The target is a death domain-containing protein from Amphimedon queenslandica: MPNPELLMKKVPLQRDLLRLFNGQSDQWQTIGTGLGVSHSDLMPLPGQALNNLGMIFDRWLKAYKNVTWKAICNLCEDWDQLGQSKAKVAKFLESDRAHEEYGTKPDFDG

The starting design is a 73-residue minibinder: GISYSDADLDRFLSDFSERELRRERRKFARAVGPEVIGALSLKQFKNAIFVKYVFFPDDSEESYREAYNLVVN

Structure prediction before any mutation:
Amino acid sequence: MPNPELLMKKVPLQRDLLRLFNGQSDQWQTIGTGLGVSHSDLMPLPGQALNNLGMIFDRWLKAYKNVTWKAICNLCEDWDQLGQSKAKVAKFLESDRAHEEYGTKPDFDG
Amino acid sequence: GISYSDADLDRFLSDFSERELRRERRKFARAVGPEVIGALSLKQFKNAIFVKYVFFPDDSEESYREAYNLVVN
Repeated sequence: MPNPELLMKKVPLQRDLLRLFNGQSDQWQTIGTGLGVSHSDLMPLPGQALNNLGMIFDRWLKAYKNVTWKAICNLCEDWDQLGQSKAKVAKFLESDRAHEEYGTKPDFDG
Repeated sequence: GISYSDADLDRFLSDFSERELRRERRKFARAVGPEVIGALSLKQFKNAIFVKYVFFPDDSEESYREAYNLVVN
């Protein structure tokens, strides 16, 4: 299986973050806090959880501060309630698909 | 259905190249028919890609059909 360490410095695409985290979209406030992203303006309504998560990832990726797969792995390690997403991220980063998608992209150099 | 704004959909789809979008359209057309896909509004098609990629990530014909059915029903 491909080595996930090869992707740790790559910048995640929002589409992949949404795919991996959508099952825990109800955790968007925890995720925002863990990524250091402002989310106090987002409405805490059940129907808005996935939209709020998308906004949090967009803000995080635009901040250009340590926006790497390593930071996503650290987020999942730091917050026990993200165990489902942690498993999905780990599986994705060792997959052929992830290495085909990210393997030739430049490392983050913020 | 899923309630995602036009801006949210455009933000999500900005990660896709034109080639990737054409490939997704072809795969949807294979699953449900090109006339059916051609009848979708632009917003419905964007939603179908979002639903397929996020909720039905398998590359199977059935996954494309399931994503389509969720968007139109």

Every structure and outcome here comes from computed predictions, not from measurement.

## Trial 1

In the starting design, the current lead for now, loop residue Tyr4 rests against target Leu50 and Asn51, while Phe45 in helix 4 has no steady target contact. Is p.Tyr4Phe with p.Phe45Leu likely to harm binding?

Yes, the pair is predicted to be harmful and is dropped. No reliable bound arrangement emerges. The missing hydroxyl or altered packing within the binder could be responsible.

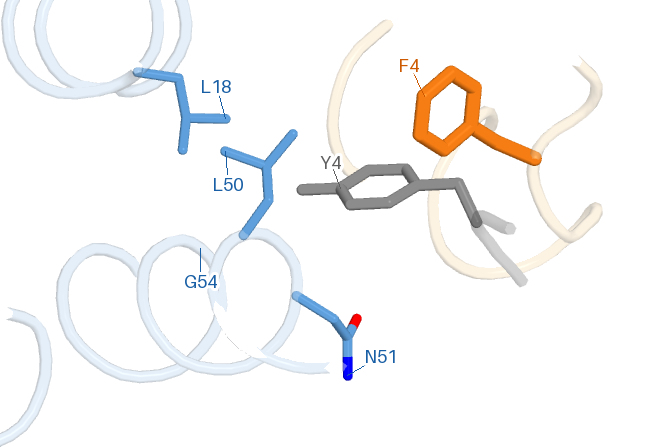
The p.Tyr4Phe replacement, old side chain gray and new orange, with target Leu18, Leu50, Asn51 and Gly54 in blue. The close-ups each come from a single predicted structure, whose polar contacts are dashed; the text goes by what most predictions agree on, which may be fewer bonds.

## Trial 2

Binder Arg11, in helix 1, lies against target Asp58. Is the effect of p.Arg11Tyr on affinity positive, negative or null?

Negative, by prediction, so Arg11 stays. The tyrosine cannot be placed with confidence, but a neutral ring plausibly suits an acidic neighbour less than a flexible, positive side chain does.

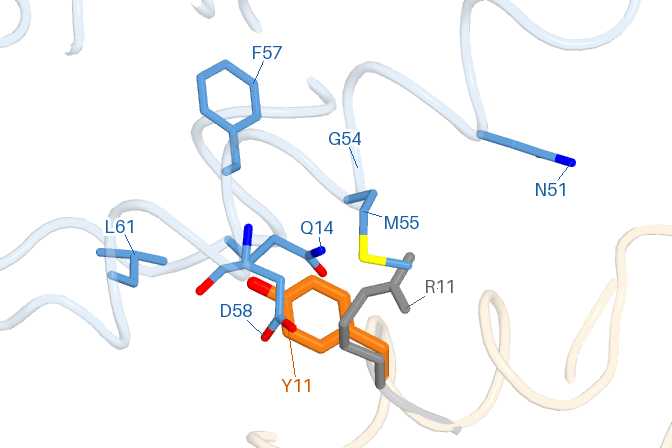
The p.Arg11Tyr variant laid onto the earlier pose, near target Gln14, Gly54 and Asp58.

## Trial 3

Binder Tyr53, in helix 4, hydrogen-bonds to target Arg15 and Asp16 and presses against Arg15 and Arg19. Does p.Tyr53Gln make the binder bind better?

No, it is expected to bind worse, and the current lead stands. The new contacts are uncertain. Glutamine can form hydrogen bonds, but probably lacks the reach and broad face that tyrosine offers these arginines.

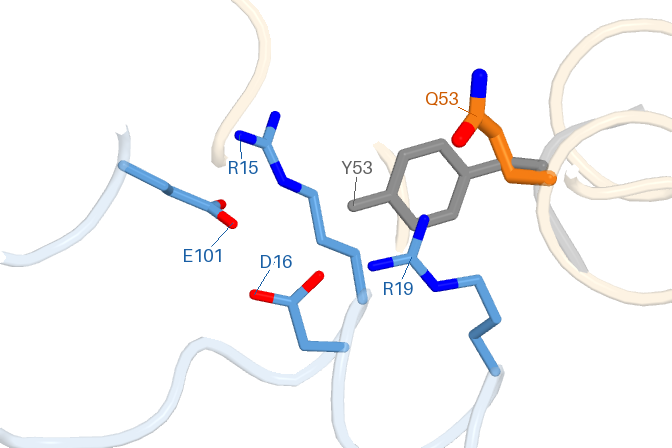
The p.Tyr53Gln variant overlaid on the earlier pose, with target Arg15, Asp16 and Arg19.

## Trial 4

Binder Asp15, in helix 1, touches target Leu13 and Arg15 and hydrogen-bonds to the backbone of Gln14 and Arg15. Binder Tyr4 meets target Leu50 and Asn51. Does p.Tyr4Trp with p.Asp15Met favour binding or disfavour it?

The pair disfavours predicted binding and is set aside, with no dependable complex to inspect. Methionine cannot reproduce aspartate's hydrogen bonds, though the bulkier tryptophan may also contribute.

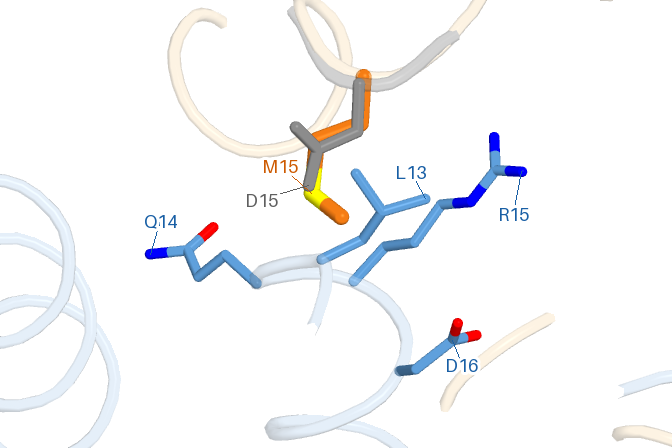
The p.Asp15Met replacement superimposed on the earlier pose, beside target Leu13, Gln14 and Arg15.

## Trial 5

Binder Asp15 holds the target backbone at Gln14 and Arg15 through its carboxylate. What happens to affinity when the similarly sized p.Asp15Asn is introduced alone?

Predicted affinity falls, so Asp15 remains. The binder's position becomes uncertain. Asparagine removes the charge and swaps an acceptor oxygen for a donor group, probably a poorer match for backbone NH groups beside a positive arginine.

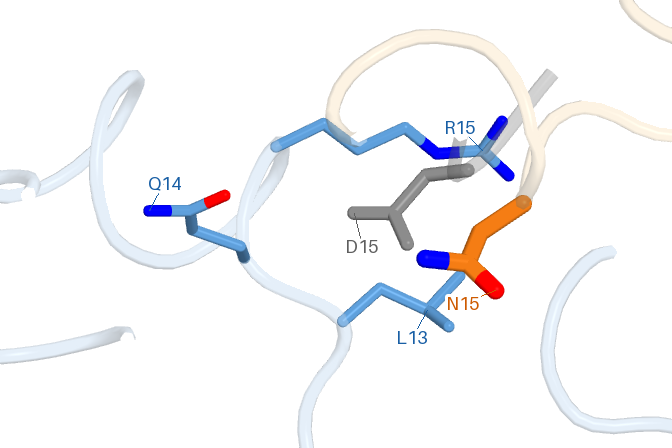
The p.Asp15Asn replacement beside target Leu13, Gln14 and Arg15.

## Trial 6

Binder Val54, in helix 4, nestles against target Leu18 and Asn22, and its backbone hydrogen-bonds to that asparagine. What is the binding verdict on p.Val54Tyr?

Unfavourable: weaker binding is predicted, and valine is kept. No convincing fit is found, perhaps because a large ring crowds a spot suited to a compact side chain.

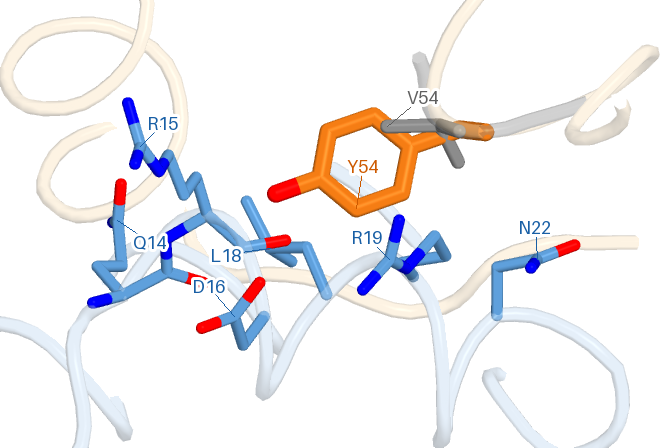
The p.Val54Tyr variant laid onto the earlier pose, with target Leu18, Arg19 and Asn22.

## Trial 7

Binder Phe50, in helix 4, leans on target Leu50. Is p.Phe50Tyr likely to harm binding?

No, it is predicted to help, and this design becomes the current lead. Tyr50 keeps the contact with target Leu50, as a retained aromatic ring might. Elsewhere, binder Lys52 comes near the similarly charged target Arg19. These contacts do not explain the gain.

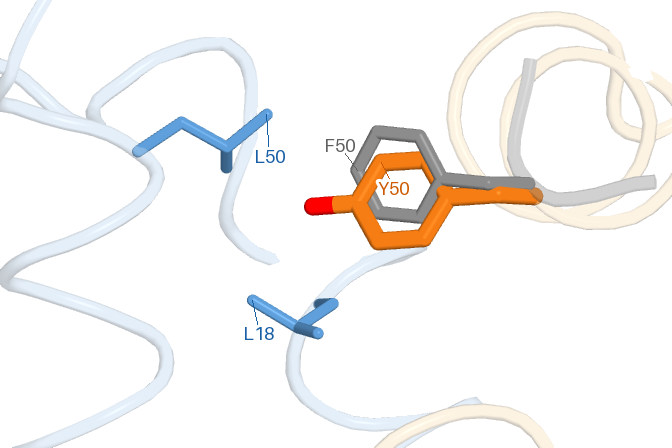
The p.Phe50Tyr replacement with target Leu18 and Leu50.

## Trial 8

Binder Tyr53 now contacts target Arg15 and Arg19, hydrogen-bonding to Asp16 and, through its own backbone, to Arg19. Nearby, binder Phe55 covers target Asn22 and Leu50. Is the effect of p.Tyr53Lys with p.Phe55Val positive, negative or null?

Strongly negative for predicted affinity, so neither is kept. The complex is unresolved. Lysine may be repelled by the arginines, and valine offers less surface than phenylalanine, but their shares cannot be separated.

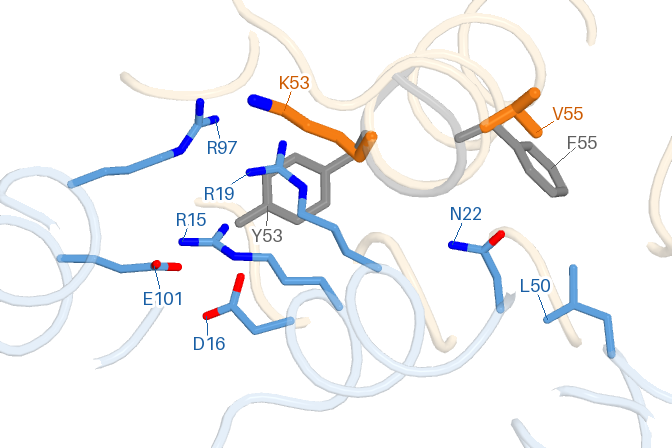
The p.Tyr53Lys and p.Phe55Val replacements on the earlier pose, with target Arg15, Asp16, Arg19, Asn22 and Leu50.

## Trial 9

Binder Arg11 lies along target Gln14 and Asp58, while binder Pro57, in a loop, only grazes target Arg19 and Arg97. Does p.Arg11Leu with p.Pro57Asp improve binding?

No, modelled binding is far worse, and both are discarded. No trustworthy contacts can be read. Losing the positive charge near target Asp58, the proline's rigidity, or both could matter.

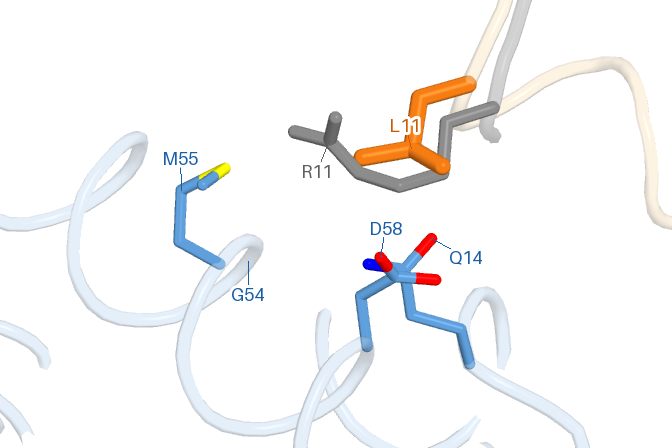
The p.Arg11Leu replacement near target Gln14, Gly54, Met55 and Asp58.

## Trial 10

Binder Asp15 bonds to the backbone of target Gln14 and Arg15, and binder Glu20, in helix 2, forms a salt bridge with that arginine. Does p.Asp15Glu with p.Glu20Asp favour binding or disfavour it?

The pair heavily disfavours computed binding and is rejected. The binder finds no clear placement. Both charges survive, so geometry probably matters: one side chain grows by a carbon and the other shrinks, and either could misplace its carboxylate.

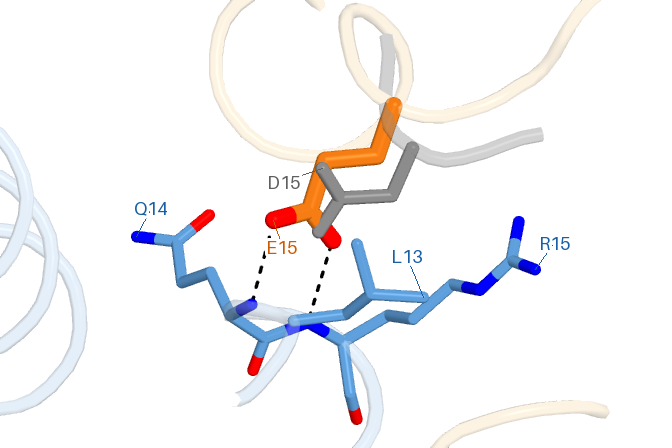
The p.Asp15Glu replacement with target Leu13, Gln14 and Arg15.

## Trial 11

Binder Asp8, in helix 1, makes only glancing contact with target Asn51. What happens to affinity when p.Asp8Leu is introduced?

Predicted affinity rises sharply, and Leu8 joins Tyr50 in the current lead. The leucine settles against target Asn51. A nonpolar side chain probably fills this space better and avoids the cost of partly burying a charge.

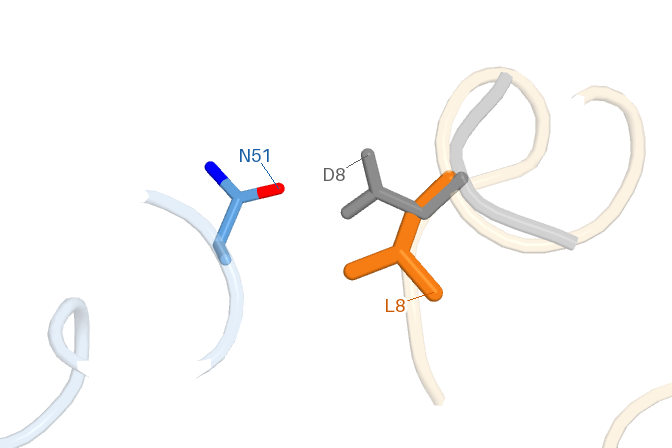
The p.Asp8Leu replacement next to target Asn51.

## Trial 12

Binder Glu24, in helix 2, has no consistent contact with the target. What is the binding verdict on the charge reversal p.Glu24Lys?

Very unfavourable: much weaker binding is predicted, and the current lead is unchanged. Lys24 has no steady partner either. Binder Phe12 loses target Leu18, binder Tyr4 gains target Leu50 as binder Phe55 loses it, and binder Lys52 leaves target Arg19. The effect seems indirect, with no clear cause.

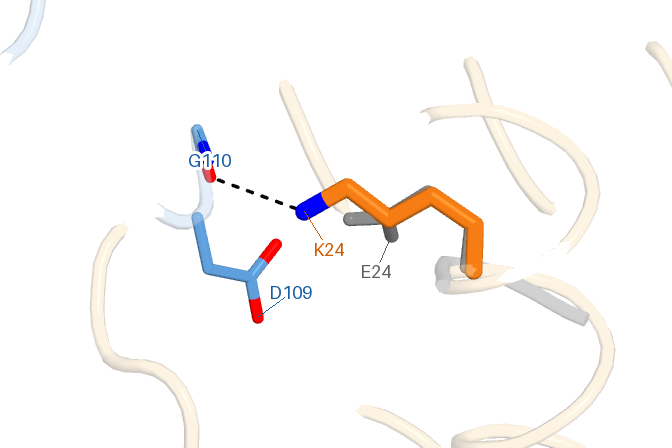
The p.Glu24Lys replacement with target Asp109 and Gly110.

## Trial 13

In the current lead, Arg11 touches target Gln14 and forms a salt bridge with target Asp58. Is p.Arg11Leu alone likely to harm binding?

Yes, it is predicted to, so arginine stays. Leu11 fits against target Gly54 and Asp58, but the salt bridge is gone, a likely cause of the decline. Other contacts shift too: binder Leu8 moves from target Asn51 to Leu18, binder Ser5 bonds to Asn51, and binder Tyr4 takes over from Tyr50 on target Leu50.

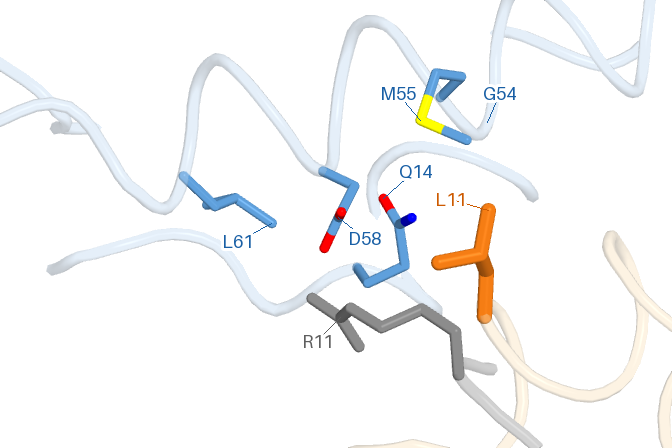
The p.Arg11Leu replacement among target Gln14, Gly54, Asp58 and Leu61.

## Trial 14

Binder Tyr4 only brushes target Leu50 in the current lead, while binder Arg11 engages target Gln14 and Asp58. Is the effect of p.Tyr4Met with p.Arg11Trp positive, negative or null?

Markedly negative for computed affinity, and the pair is dropped. The binding geometry is uncertain. Losing the salt bridge would fit the other Arg11 results, although methionine's part is unknown.

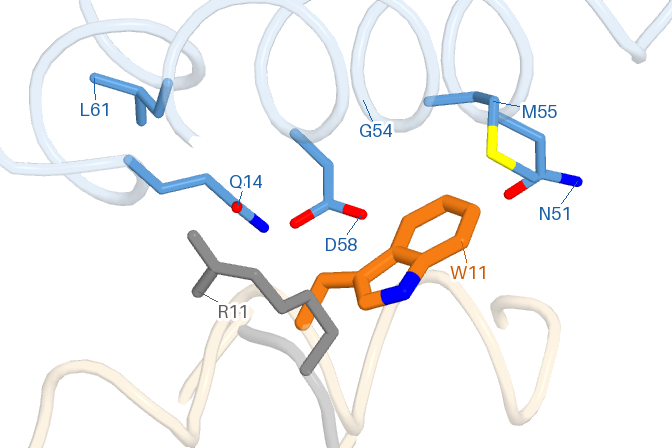
The p.Arg11Trp replacement near target Gln14, Gly54 and Asp58.

## Trial 15

In the binder's helix 4, Ala48 has no stable target contact, whereas Phe55 sits on target Asn22 and Leu50. Does p.Ala48Leu with p.Phe55Glu make the binder bind better?

No, it is expected to bind far worse, and neither is retained. No reliable complex appears. A carboxylate is probably a poor substitute for a ring beside leucine, though added bulk at binder position 48 could also interfere.

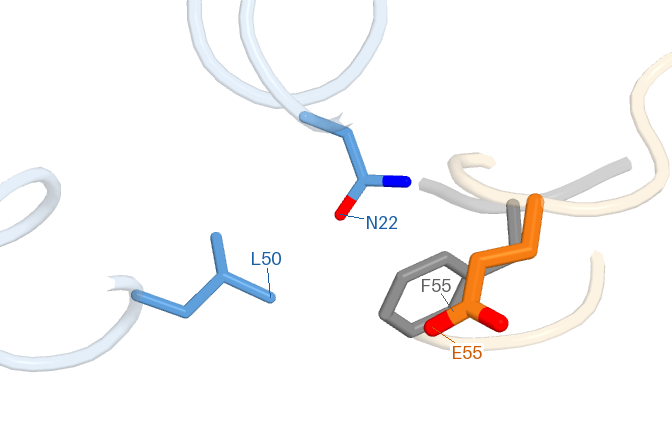
The p.Phe55Glu replacement beside target Asn22 and Leu50.

## Trial 16

Binder Ala7, in helix 1, makes no lasting contact with the target. Does p.Ala7Ser favour binding or disfavour it?

It greatly disfavours predicted binding, so alanine remains. The binder cannot be confidently positioned, and the contacts offer no explanation. Serine's lower helix propensity might unsettle the helix carrying Leu8, Arg11 and Asp15.

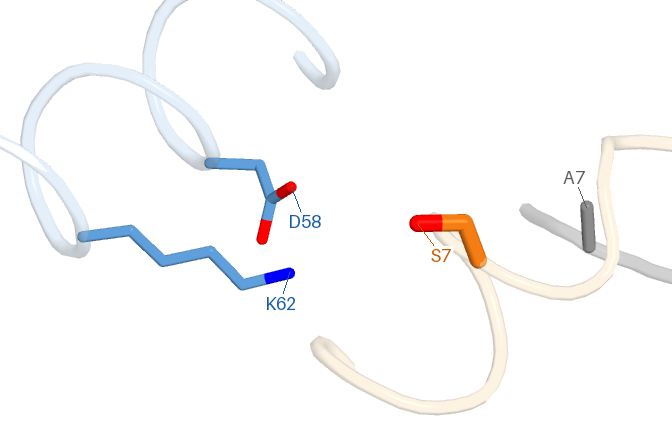
The p.Ala7Ser replacement with target Asp58 and Lys62.

## Trial 17

Binder Arg11 and Glu20 form salt bridges with target Asp58 and Arg15, respectively. What happens to affinity when p.Arg11Gln and p.Glu20Met are introduced together?

Modelled affinity falls steeply, and the current lead stands. The new contacts cannot be established, but neither neutral side chain can form a salt bridge. Either loss, or both, may account for the drop.

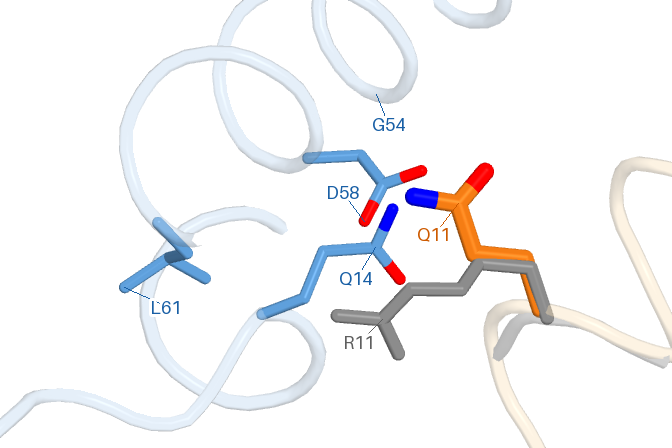
The p.Arg11Gln replacement overlaid on the earlier pose, near target Gln14, Asp58 and Leu61.

## Trial 18

Binder Phe12, in helix 1, rests on target Arg15 and Leu18, and binder Tyr50 on target Leu50. What is the binding verdict on p.Phe12Gln with p.Tyr50Met?

Very unfavourable: predicted binding is far weaker, and both are left behind. No well-defined arrangement results. Removing two aromatic rings probably thins the nonpolar contact surface, but neither replacement is tested alone.

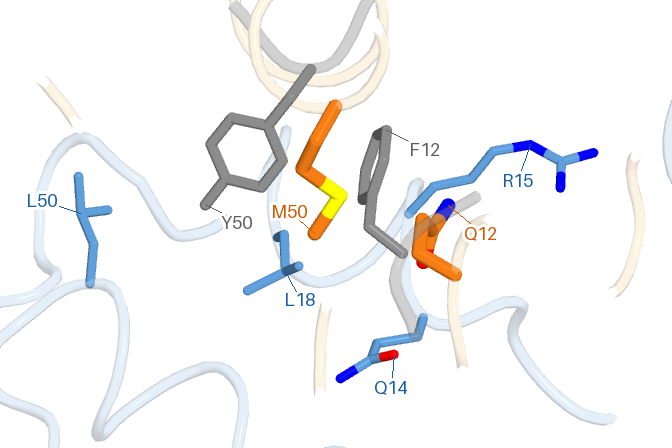
The p.Phe12Gln and p.Tyr50Met replacements with target Gln14, Arg15, Leu18 and Leu50.

## Trial 19

Binder Glu24 still lacks a steady target partner, and binder Tyr50 touches target Leu50. Is p.Glu24Lys with p.Tyr50Phe likely to harm binding?

No, the pair is predicted to be beneficial and enters the current lead. Lys24 makes no steady contact, and Phe50 stays on target Leu50. Binder Tyr4 gains that leucine too, and binder Ser5 hydrogen-bonds to target Asn51 through both backbone and side chain. Binder Leu8, Phe12 and Asp59 lose contacts with target Asn51, Leu18 and Arg97, respectively.

The new hydrogen bonds may help, but context seems decisive. Lys24 fares badly alongside Tyr50 in trial 12 and well alongside Phe50 here, even though trial 7 prefers tyrosine. The contacts do not explain this dependence.

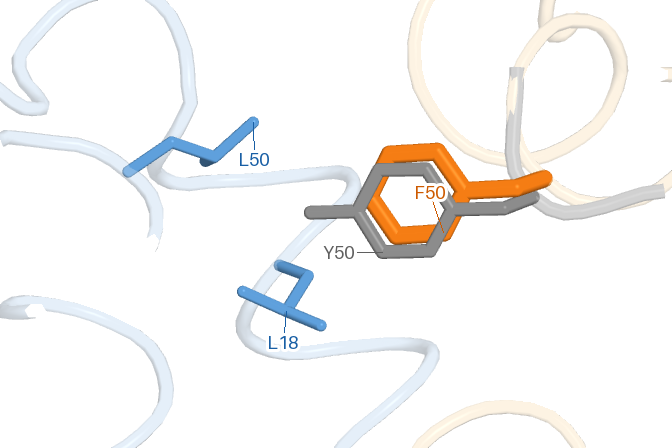
The p.Tyr50Phe replacement with target Leu18 and Leu50.

## The resulting design

The best design overall comes from trial 19: GISYSDALLDRFLSDFSERELRRKRRKFARAVGPEVIGALSLKQFKNAIFVKYVFFPDDSEESYREAYNLVVN

It carries p.Asp8Leu and p.Glu24Lys, with position 50 back at its original phenylalanine. Its predicted binding is far better than the starting design's, and its interface is modelled with confidence, with Leu8 now against target Leu50.

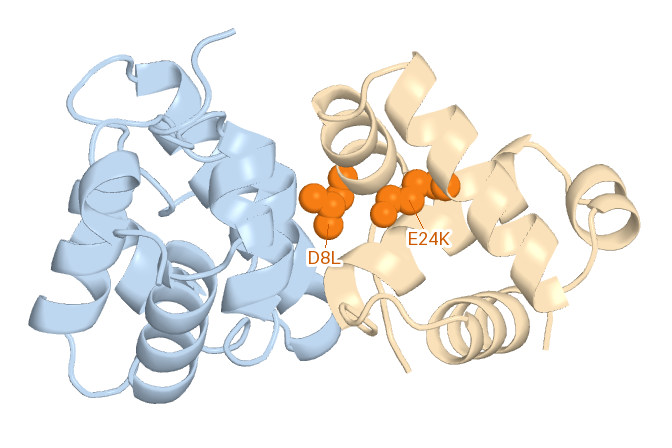
The whole final complex, target pale blue and binder pale orange, with side chains that differ from the start as orange spheres.

## What does this target want from a binder?

The predictions favour acidic and aromatic side chains around target Arg15: binder Asp15 for the backbone hydrogen bonds, Glu20 for the salt bridge, and the rings of Phe12, Phe16 and Tyr53 for packing. Single replacements support Asp15 and Tyr53 directly. Glu20 and Phe12 are changed only in pairs, and Phe16 is untested. Opposite target Asp58, the predictions prefer binder Arg11 to every neutral alternative tried.

Across target Leu18, Asn22, Leu50 and Asn51, they favour a largely nonpolar binder surface, with leucine at position 8, compact valine at 54, and aromatic rings at 50 and probably 55. Leu8 gives the clearest single gain, and binder Ser5 adds hydrogen bonds to target Asn51 in the final model.

The predictions argue against neutralizing binder Arg11 or Asp15, resizing Asp15 and Glu20 together, putting a bulky ring at 54, or trading interface rings for flexible polar or charged side chains. Positions without steady target contact also need care: alanine is favoured over serine at binder position 7, and Lys24 is favoured with Phe50 but not with Tyr50.